# Fitting a minibinder to a sterol carrier protein domain

How do you grip a surface that mixes water-loving backbone groups and charges with oily side chains? That is the problem posed by our target, a sterol carrier protein domain-containing protein from Janibacter.

The target sequence, possibly a single domain: MRLVDLPTAVAERGHAADLDVVVLVHDDVLEDTAGTWRWTARDGVGALTRTDEPAEVTLGIGDLGAVWLGGQTLGARHAAGYVTQQRPGAVAELDAALRTPVGPTTTIDF

Our starting minibinder, 76 residues long: SPYILIFIPKGIFLVEEEDLDNPEEVFEELVEYMKKGPSTIFGGNYEIRFEPDEVEEKKEEFLELFEKIKELARRR

Predicted starting complex, target first:
């Protein structure tokens, strides 16, 4: 069991598509994680770096937790009002990159 | 690949397959972190929020999540 930060969690998981999206992460509890990040992925490898660029997606750290293991999508959370999309298509690009194969810990509605 | 994610103010605990058999030890490692701020636990389709003042009283719910995820991991 390991305690990691968000950039490390991003770097250690696979990414199913190339990505370059600016994400504003909000949460009143996770101060070290809150703020604006540039999320990139190339050849299956992701990276998360701080940026001052305007956000293209705004979400909470809980939205990332809900989608991380493949149980939900950011598209569904956007439709439900939890995620804001500033640039059309950005949420779909994140979902494509974060898609996981079916595994033993995914939701029961495989 | 982790089976459970535990979000606390300080970061993200990644719970791997070998940790699923020792939920009491995982709880003991995390309880002081969870008492310092709110936490959220994700596993399978489950999401559980813990406020700092309810961590001890909800210990059984914490352990029960591990049993549910172990059951999902055994079904292939």
């Amino acid at each position: 069991m390991r305690l990691v930060d968000l950039p490390t969690a991003v770097a250690e998981r696979g990414h199913a598509a190339d990505l370059d999206v600016v994400v504003l992460v909000h949460d009143d509890v996770l101060e070290d994680t809150a703020g604006t990040w540039r999320w990139t992925a190339r050849d299956g490898v992701g990276a998360l770096t701080r940026t001052d660029e305007p956000a293209e997606v705004t979400l909470g750290i809980g939205d990332l937790g809900a989608v991380w293991l493949g149980g939900q999508t950011l598209g569904a959370r956007h439709a439900a009002g939890y995620v804001t999309q500033q640039r059309p298509g950005a949420v779909a690009e994140l979902d494509a990159a974060l898609r996981t194969p079916v595994g033993p810990t995914t939701t029961i509605d495989f | 690949s982790p089976y459970i994610l535990i979000f606390i103010p300080k970061g993200i605990f990644l719970v791997e397959e070998e940790d699923l058999d020792n939920p009491e030890e995982v709880f003991e490692e995390l309880v002081e972190y969870m008492k310092k701020g709110p936490s959220t636990i994700f596993g399978g389709n489950y999401e559980i929020r813990f406020e700092p003042d309810e961590v001890e009283e909800k210990k059984e719910e914490f352990l029960e999540l591990f049993e549910k995820i172990k059951e999902l991991a055994r079904r292939r």

Every structure and outcome here is computed, with nothing measured at the bench.

Initially, the binder's second strand pairs with the target's Arg2 and Val4, while its first and third strands cover a helical patch around the target's Gly65. Each variant is made from the working design, the best so far, and judged against it. Only improvements carry forward.

## The target's two ends and helical patch

The predicted effect of V15A+D19M on affinity is strongly detrimental. The binder's Val15, on strand two, and Asp19, in a loop, only graze the target's Met1, yet the variant has no reliable docking position. Such light contacts don't explain the loss.

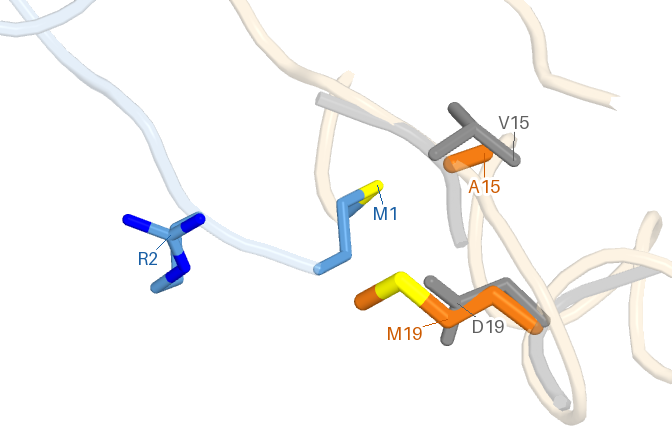
V15A+D19M is overlaid on the earlier pose near target Met1 and Arg2, with old side chains gray, new ones orange and target residues blue. Throughout, dashed lines are the polar contacts of just the one model drawn; the text follows the consensus of the predictions, so the two can differ.

Binding is evaluated for L5F+L72K, which hurts it in the prediction. On the binder's first strand, Phe5 meets the target's Trp68 and Leu69, as leucine did. Binder position 72, on helix two, trades a brush with target Pro104 for contact with Ile108, and binder Ile8 leaves target Leu3. Either mutation could be responsible.

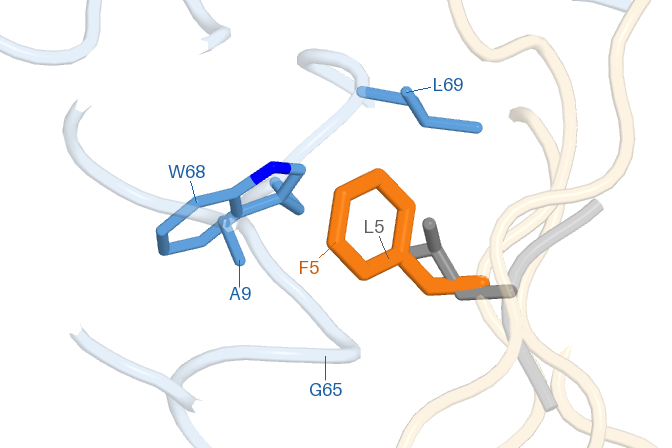
L5F appears beside target Gly65, Trp68 and Leu69.

Here is the call for R75L: predicted binding is essentially flat. Neither side chain at this position on the binder's second helix keeps any hold on the target, and we retain arginine.

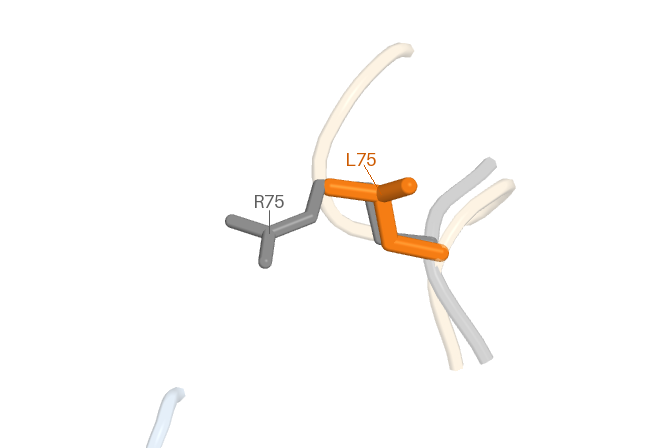
R75L is shown with no target residue close enough to draw.

## The paired strands

If you make G11E in this binder, modelled binding drops sharply. Gly11, on its second strand, lies lightly against the target's Leu3 and Val4; with glutamate, the arrangement becomes uncertain. Perhaps a larger, charged residue is hard to accommodate in this particular design.

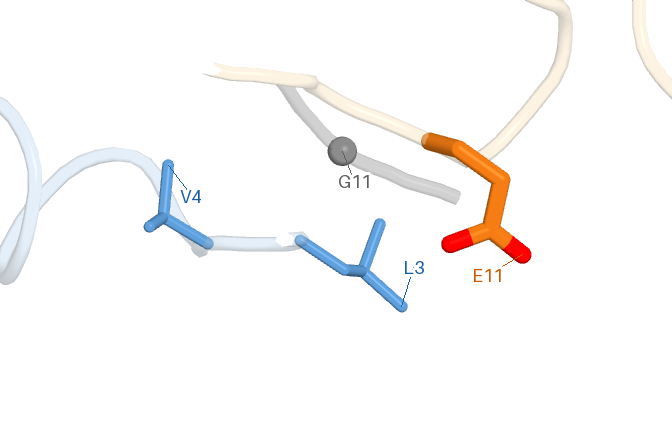
G11E is drawn with target Leu3 and Val4.

For I12N, the expected effect on affinity is severely detrimental. The binder's Ile12 shares a backbone hydrogen bond with target Val4 and rests against Leu6. Asparagine offers the same backbone but yields no convincing complex, suggesting that the nonpolar side chain matters too.

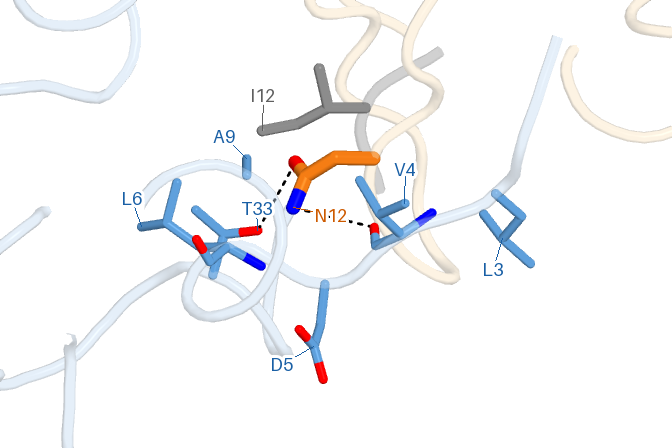
I12N appears near target Val4, Asp5 and Leu6.

Next we evaluate F13A, which helps predicted binding. The binder's Phe13 lay against target Met1 and Leu3; alanine keeps only Met1, and the binder shifts position. Removing the bulky ring may let the paired strands settle more comfortably. F13A joins the working design.

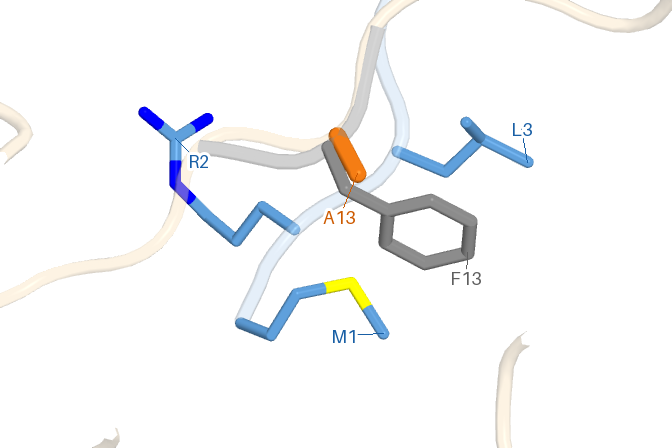
F13A is shown alongside target Met1, Arg2 and Leu3.

## Across the binder's sheet and loops

The call for E47P is that computed binding is far down. The binder's Glu47, on strand four, only skims target Gly62 and Ala66. Proline, however, lacks a backbone amide hydrogen and often disrupts sheets, which could explain why the docking becomes unreliable.

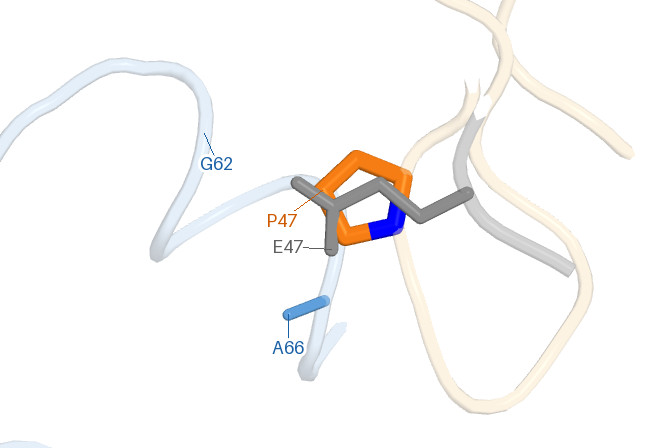
E47P is drawn near target Gly62 and Ala66.

Make P9E+E29D, and predicted binding falls steeply, leaving no well-defined complex. The binder's loop residue Pro9 had rested on target Val29 and Leu30, and its Glu29, on helix one, on target Met1. This pair alone cannot tell us which change matters.

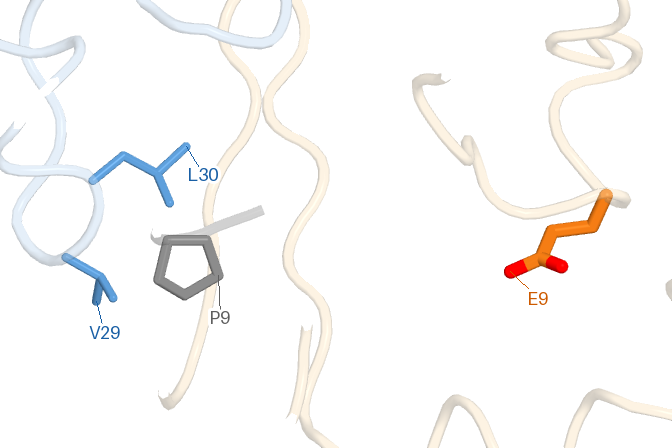
P9E, from P9E+E29D, is overlaid on the earlier pose beside target Val29 and Leu30.

The modelled effect of P9E alone is strongly detrimental. The binder again has no dependable placement, so this mutation suffices without E29D. Exchanging a rigid ring for a flexible acid may loosen the loop, or put charge against the target's oily Val29 and Leu30.

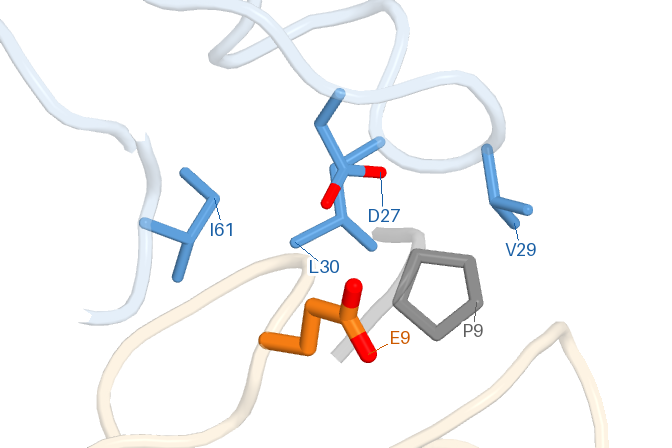
P9E is laid onto the earlier pose near target Asp27, Val29 and Leu30.

We evaluate I12V, which neither helps nor hurts predicted binding appreciably. Valine keeps the backbone bond to target Val4 but gives up Leu6. Other contacts rearrange, with binder Phe42 trading target Ala66 for Ile61. Compared with asparagine, this suggests that a branched, nonpolar residue matters more than its exact length. Isoleucine stays.

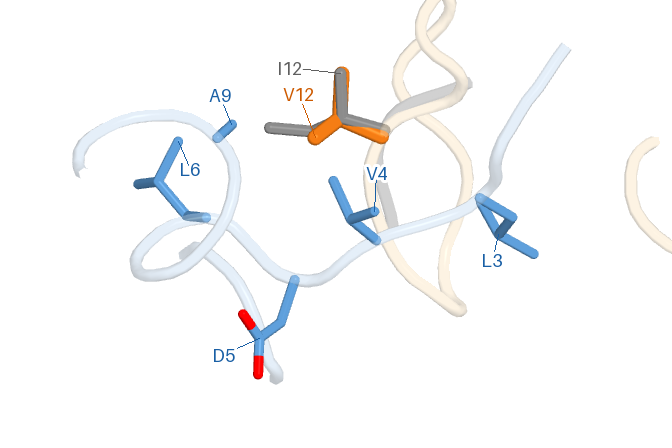
I12V appears with target Val4, Asp5 and Leu6.

## The helical patch and the target's first residue

Here is the call for L14F+F42Y: expected binding is way down, with no trustworthy fit. The binder's Leu14 paired with the backbone of target Arg2 and touched Val4, while its Phe42, on strand three, covered target Gly62, Gly65 and Ala66. Such small residues let a ring lie close, so an added hydroxyl might crowd them, but extra bulk at position 14 is equally suspect.

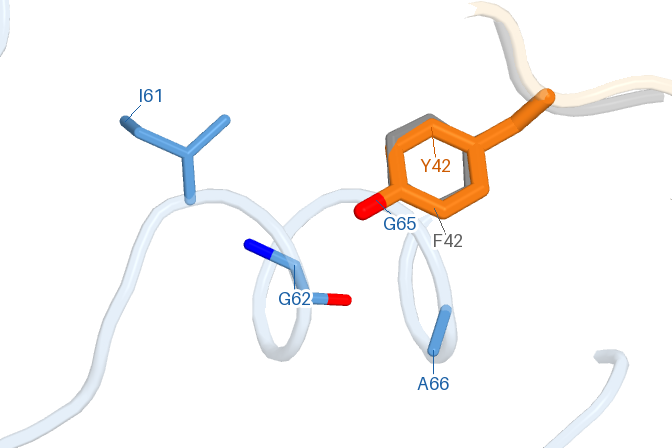
F42Y, from L14F+F42Y, is overlaid on the earlier pose at target Gly62, Gly65 and Ala66.

If you make F7T+L30H, computed binding plunges. The binder's Phe7, on strand one, contacted target Ile61, Leu64 and Gly65, and its Leu30, on helix one, contacted target Met1. Both become more polar, and either could account for the loss of a clear binding mode.

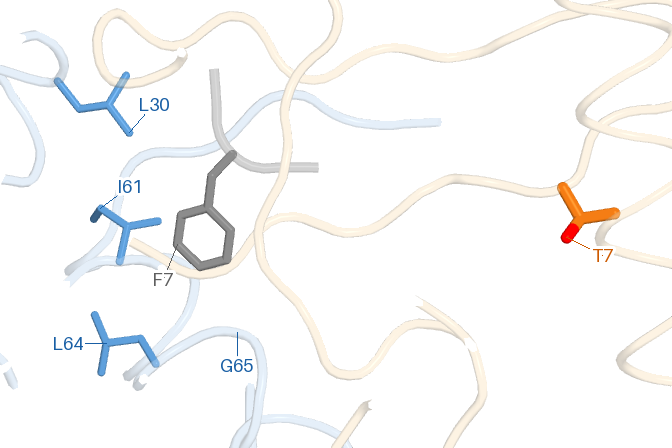
F7T, from F7T+L30H, is laid onto the earlier pose near target Ile61, Leu64 and Gly65.

The predicted effect of L30R on affinity is heavily detrimental. Where the binder's leucine met target Met1, we now have a long, charged arginine and no credible complex. The methionine probably prefers a nonpolar neighbor.

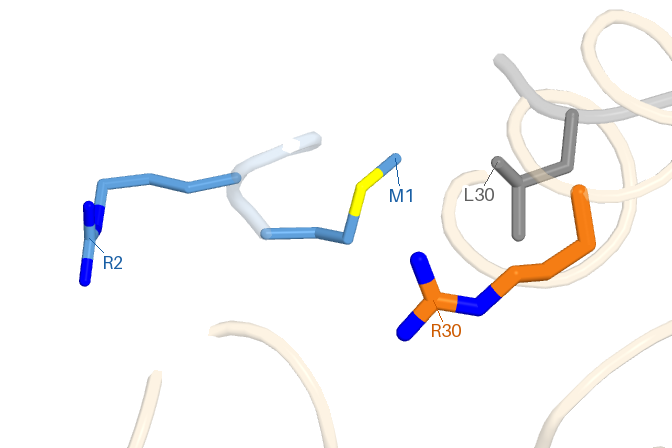
L30R is overlaid on the earlier pose beside target Met1 and Arg2.

## Around the binder's second and third strands

Binding is evaluated for G11E+T40L, which is predicted to help. The binder's Glu11 now rests on target Leu3, which glycine only brushed. On strand three, Leu40 grazes target Ile61 and Gly62, where threonine made no lasting contact. Binder Glu16 gains a salt bridge to target Arg2, while binder Ile8 and Pro9 ease off target Leu3 and Val29, respectively.

Remember that G11E alone was very damaging in the starting design. F13A, T40L or both may make it acceptable, but we cannot apportion the credit. Both new mutations enter the working design.

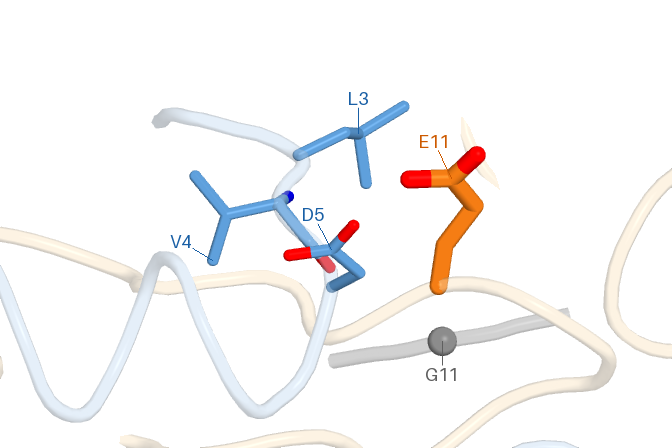
G11E, from G11E+T40L, appears with target Leu3, Val4 and Asp5.

The call for A13Q+P38V is that modelled binding is sharply down, and the binder's placement is unresolved. Its Ala13 had touched target Met1, and its loop residue Pro38 target Val29. Renewed bulk at 13 or a looser loop might be the cause.

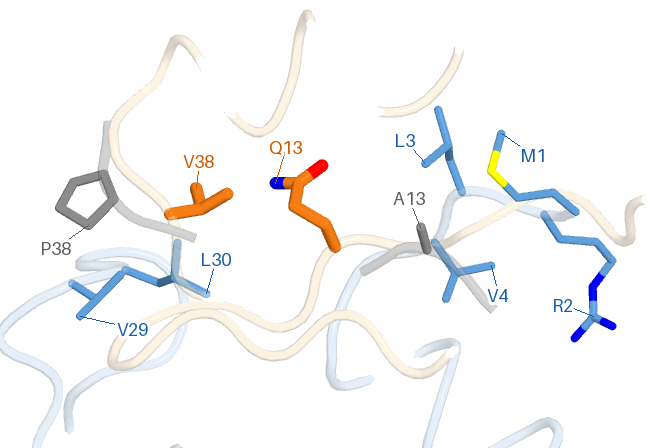
A13Q+P38V is laid onto the earlier pose near target Met1, Leu3 and Val29.

## The target's tail and helical patch

Make L72W, and expected binding goes down dramatically. In the working design, the binder's Leu72 sits against Phe110, the target's last residue. Tryptophan is also hydrophobic but may simply be too large, and no persuasive fit emerges.

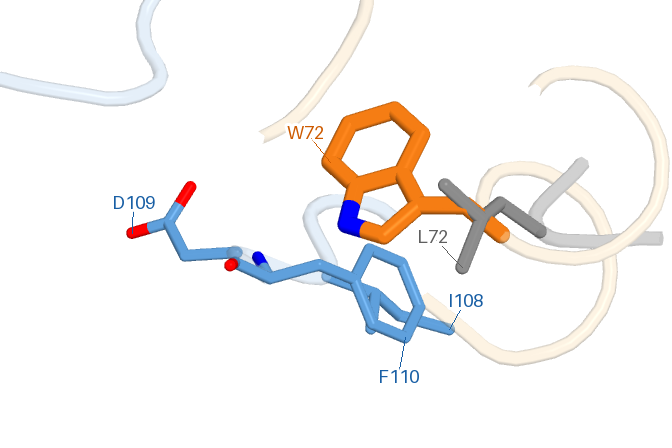
L72W is shown with target Ile108, Asp109 and Phe110.

For I8S+F42M, the computed effect on affinity is strongly detrimental, with the docking left in doubt. The binder's Ile8 only skimmed target Leu3 and Leu30, whereas its Phe42 covered target Gly62, Gly65 and Ala66. Losing the flat ring is a tempting explanation, but serine could also weaken the first strand.

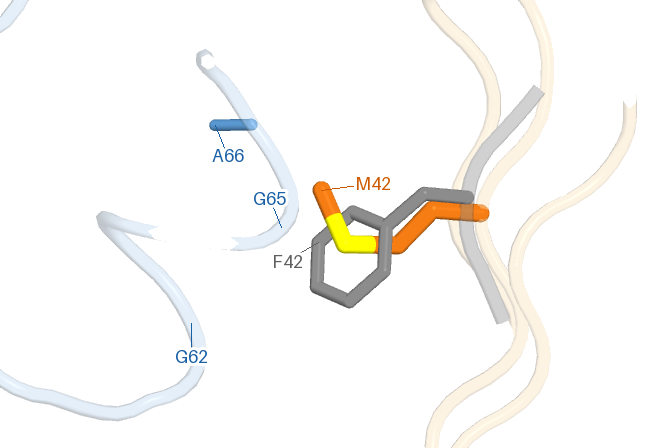
F42M, from I8S+F42M, is overlaid on the earlier pose at target Gly62, Gly65 and Ala66.

Here is the call for R75L in the current working design: predicted binding is up, and we keep it. Position 75 still makes no consistent target contact. Elsewhere, binder Leu5 gains target Gly65. The target's Leu30 gains a backbone hydrogen bond with binder Lys10 and contact with Ile12, while losing Pro9. Since this mutation was neutral earlier, its effect appears indirect and dependent on context; the contacts don't reveal how.

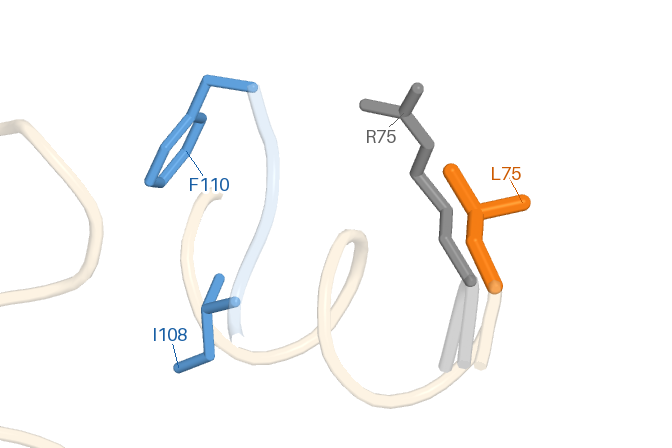
R75L is drawn with target Ile108 and Phe110.

## The whole interface

The best design overall carries G11E+F13A+T40L+R75L and is predicted to bind far better than the starting one, with a confidently modelled interface.

Its sequence: SPYILIFIPKEIALVEEEDLDNPEEVFEELVEYMKKGPSLIFGGNYEIRFEPDEVEEKKEEFLELFEKIKELARLR

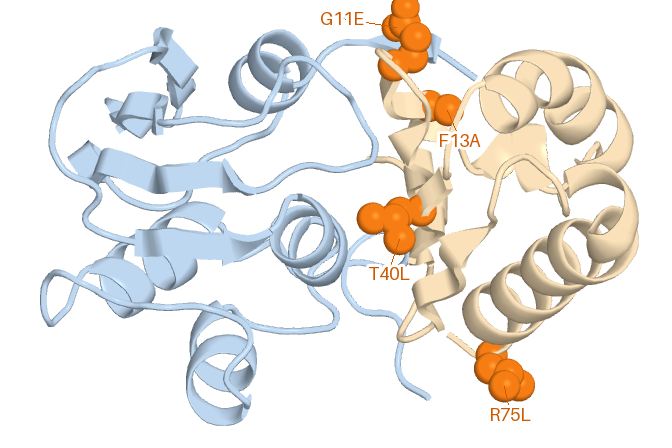
The final complex has the target in pale blue and the binder in pale orange, with mutated side chains as orange spheres.

So what does this target want? The predictions favor a binder strand whose positions 12 and 14 pair with the target's Val4 and Arg2, with isoleucine or valine at 12 and a small residue at 13. They favor keeping binder Leu5, Phe7 and Phe42 over the helical patch, Leu30 against target Met1, and Leu72 against target Phe110. Leu5, Phe7, Leu14 and Phe42 were only changed alongside other residues, so their individual requirements are less certain. Around this core, binder Lys10, Glu47 and Arg49 form modelled salt bridges with target Asp32, Arg77 and Asp28, respectively.

In the binder, the predictions disfavor polar replacements at 12 and 30, an acid in place of Pro9, proline at 47 and tryptophan at 72. At positions 11 and 75, what they favor depends on the rest of the design.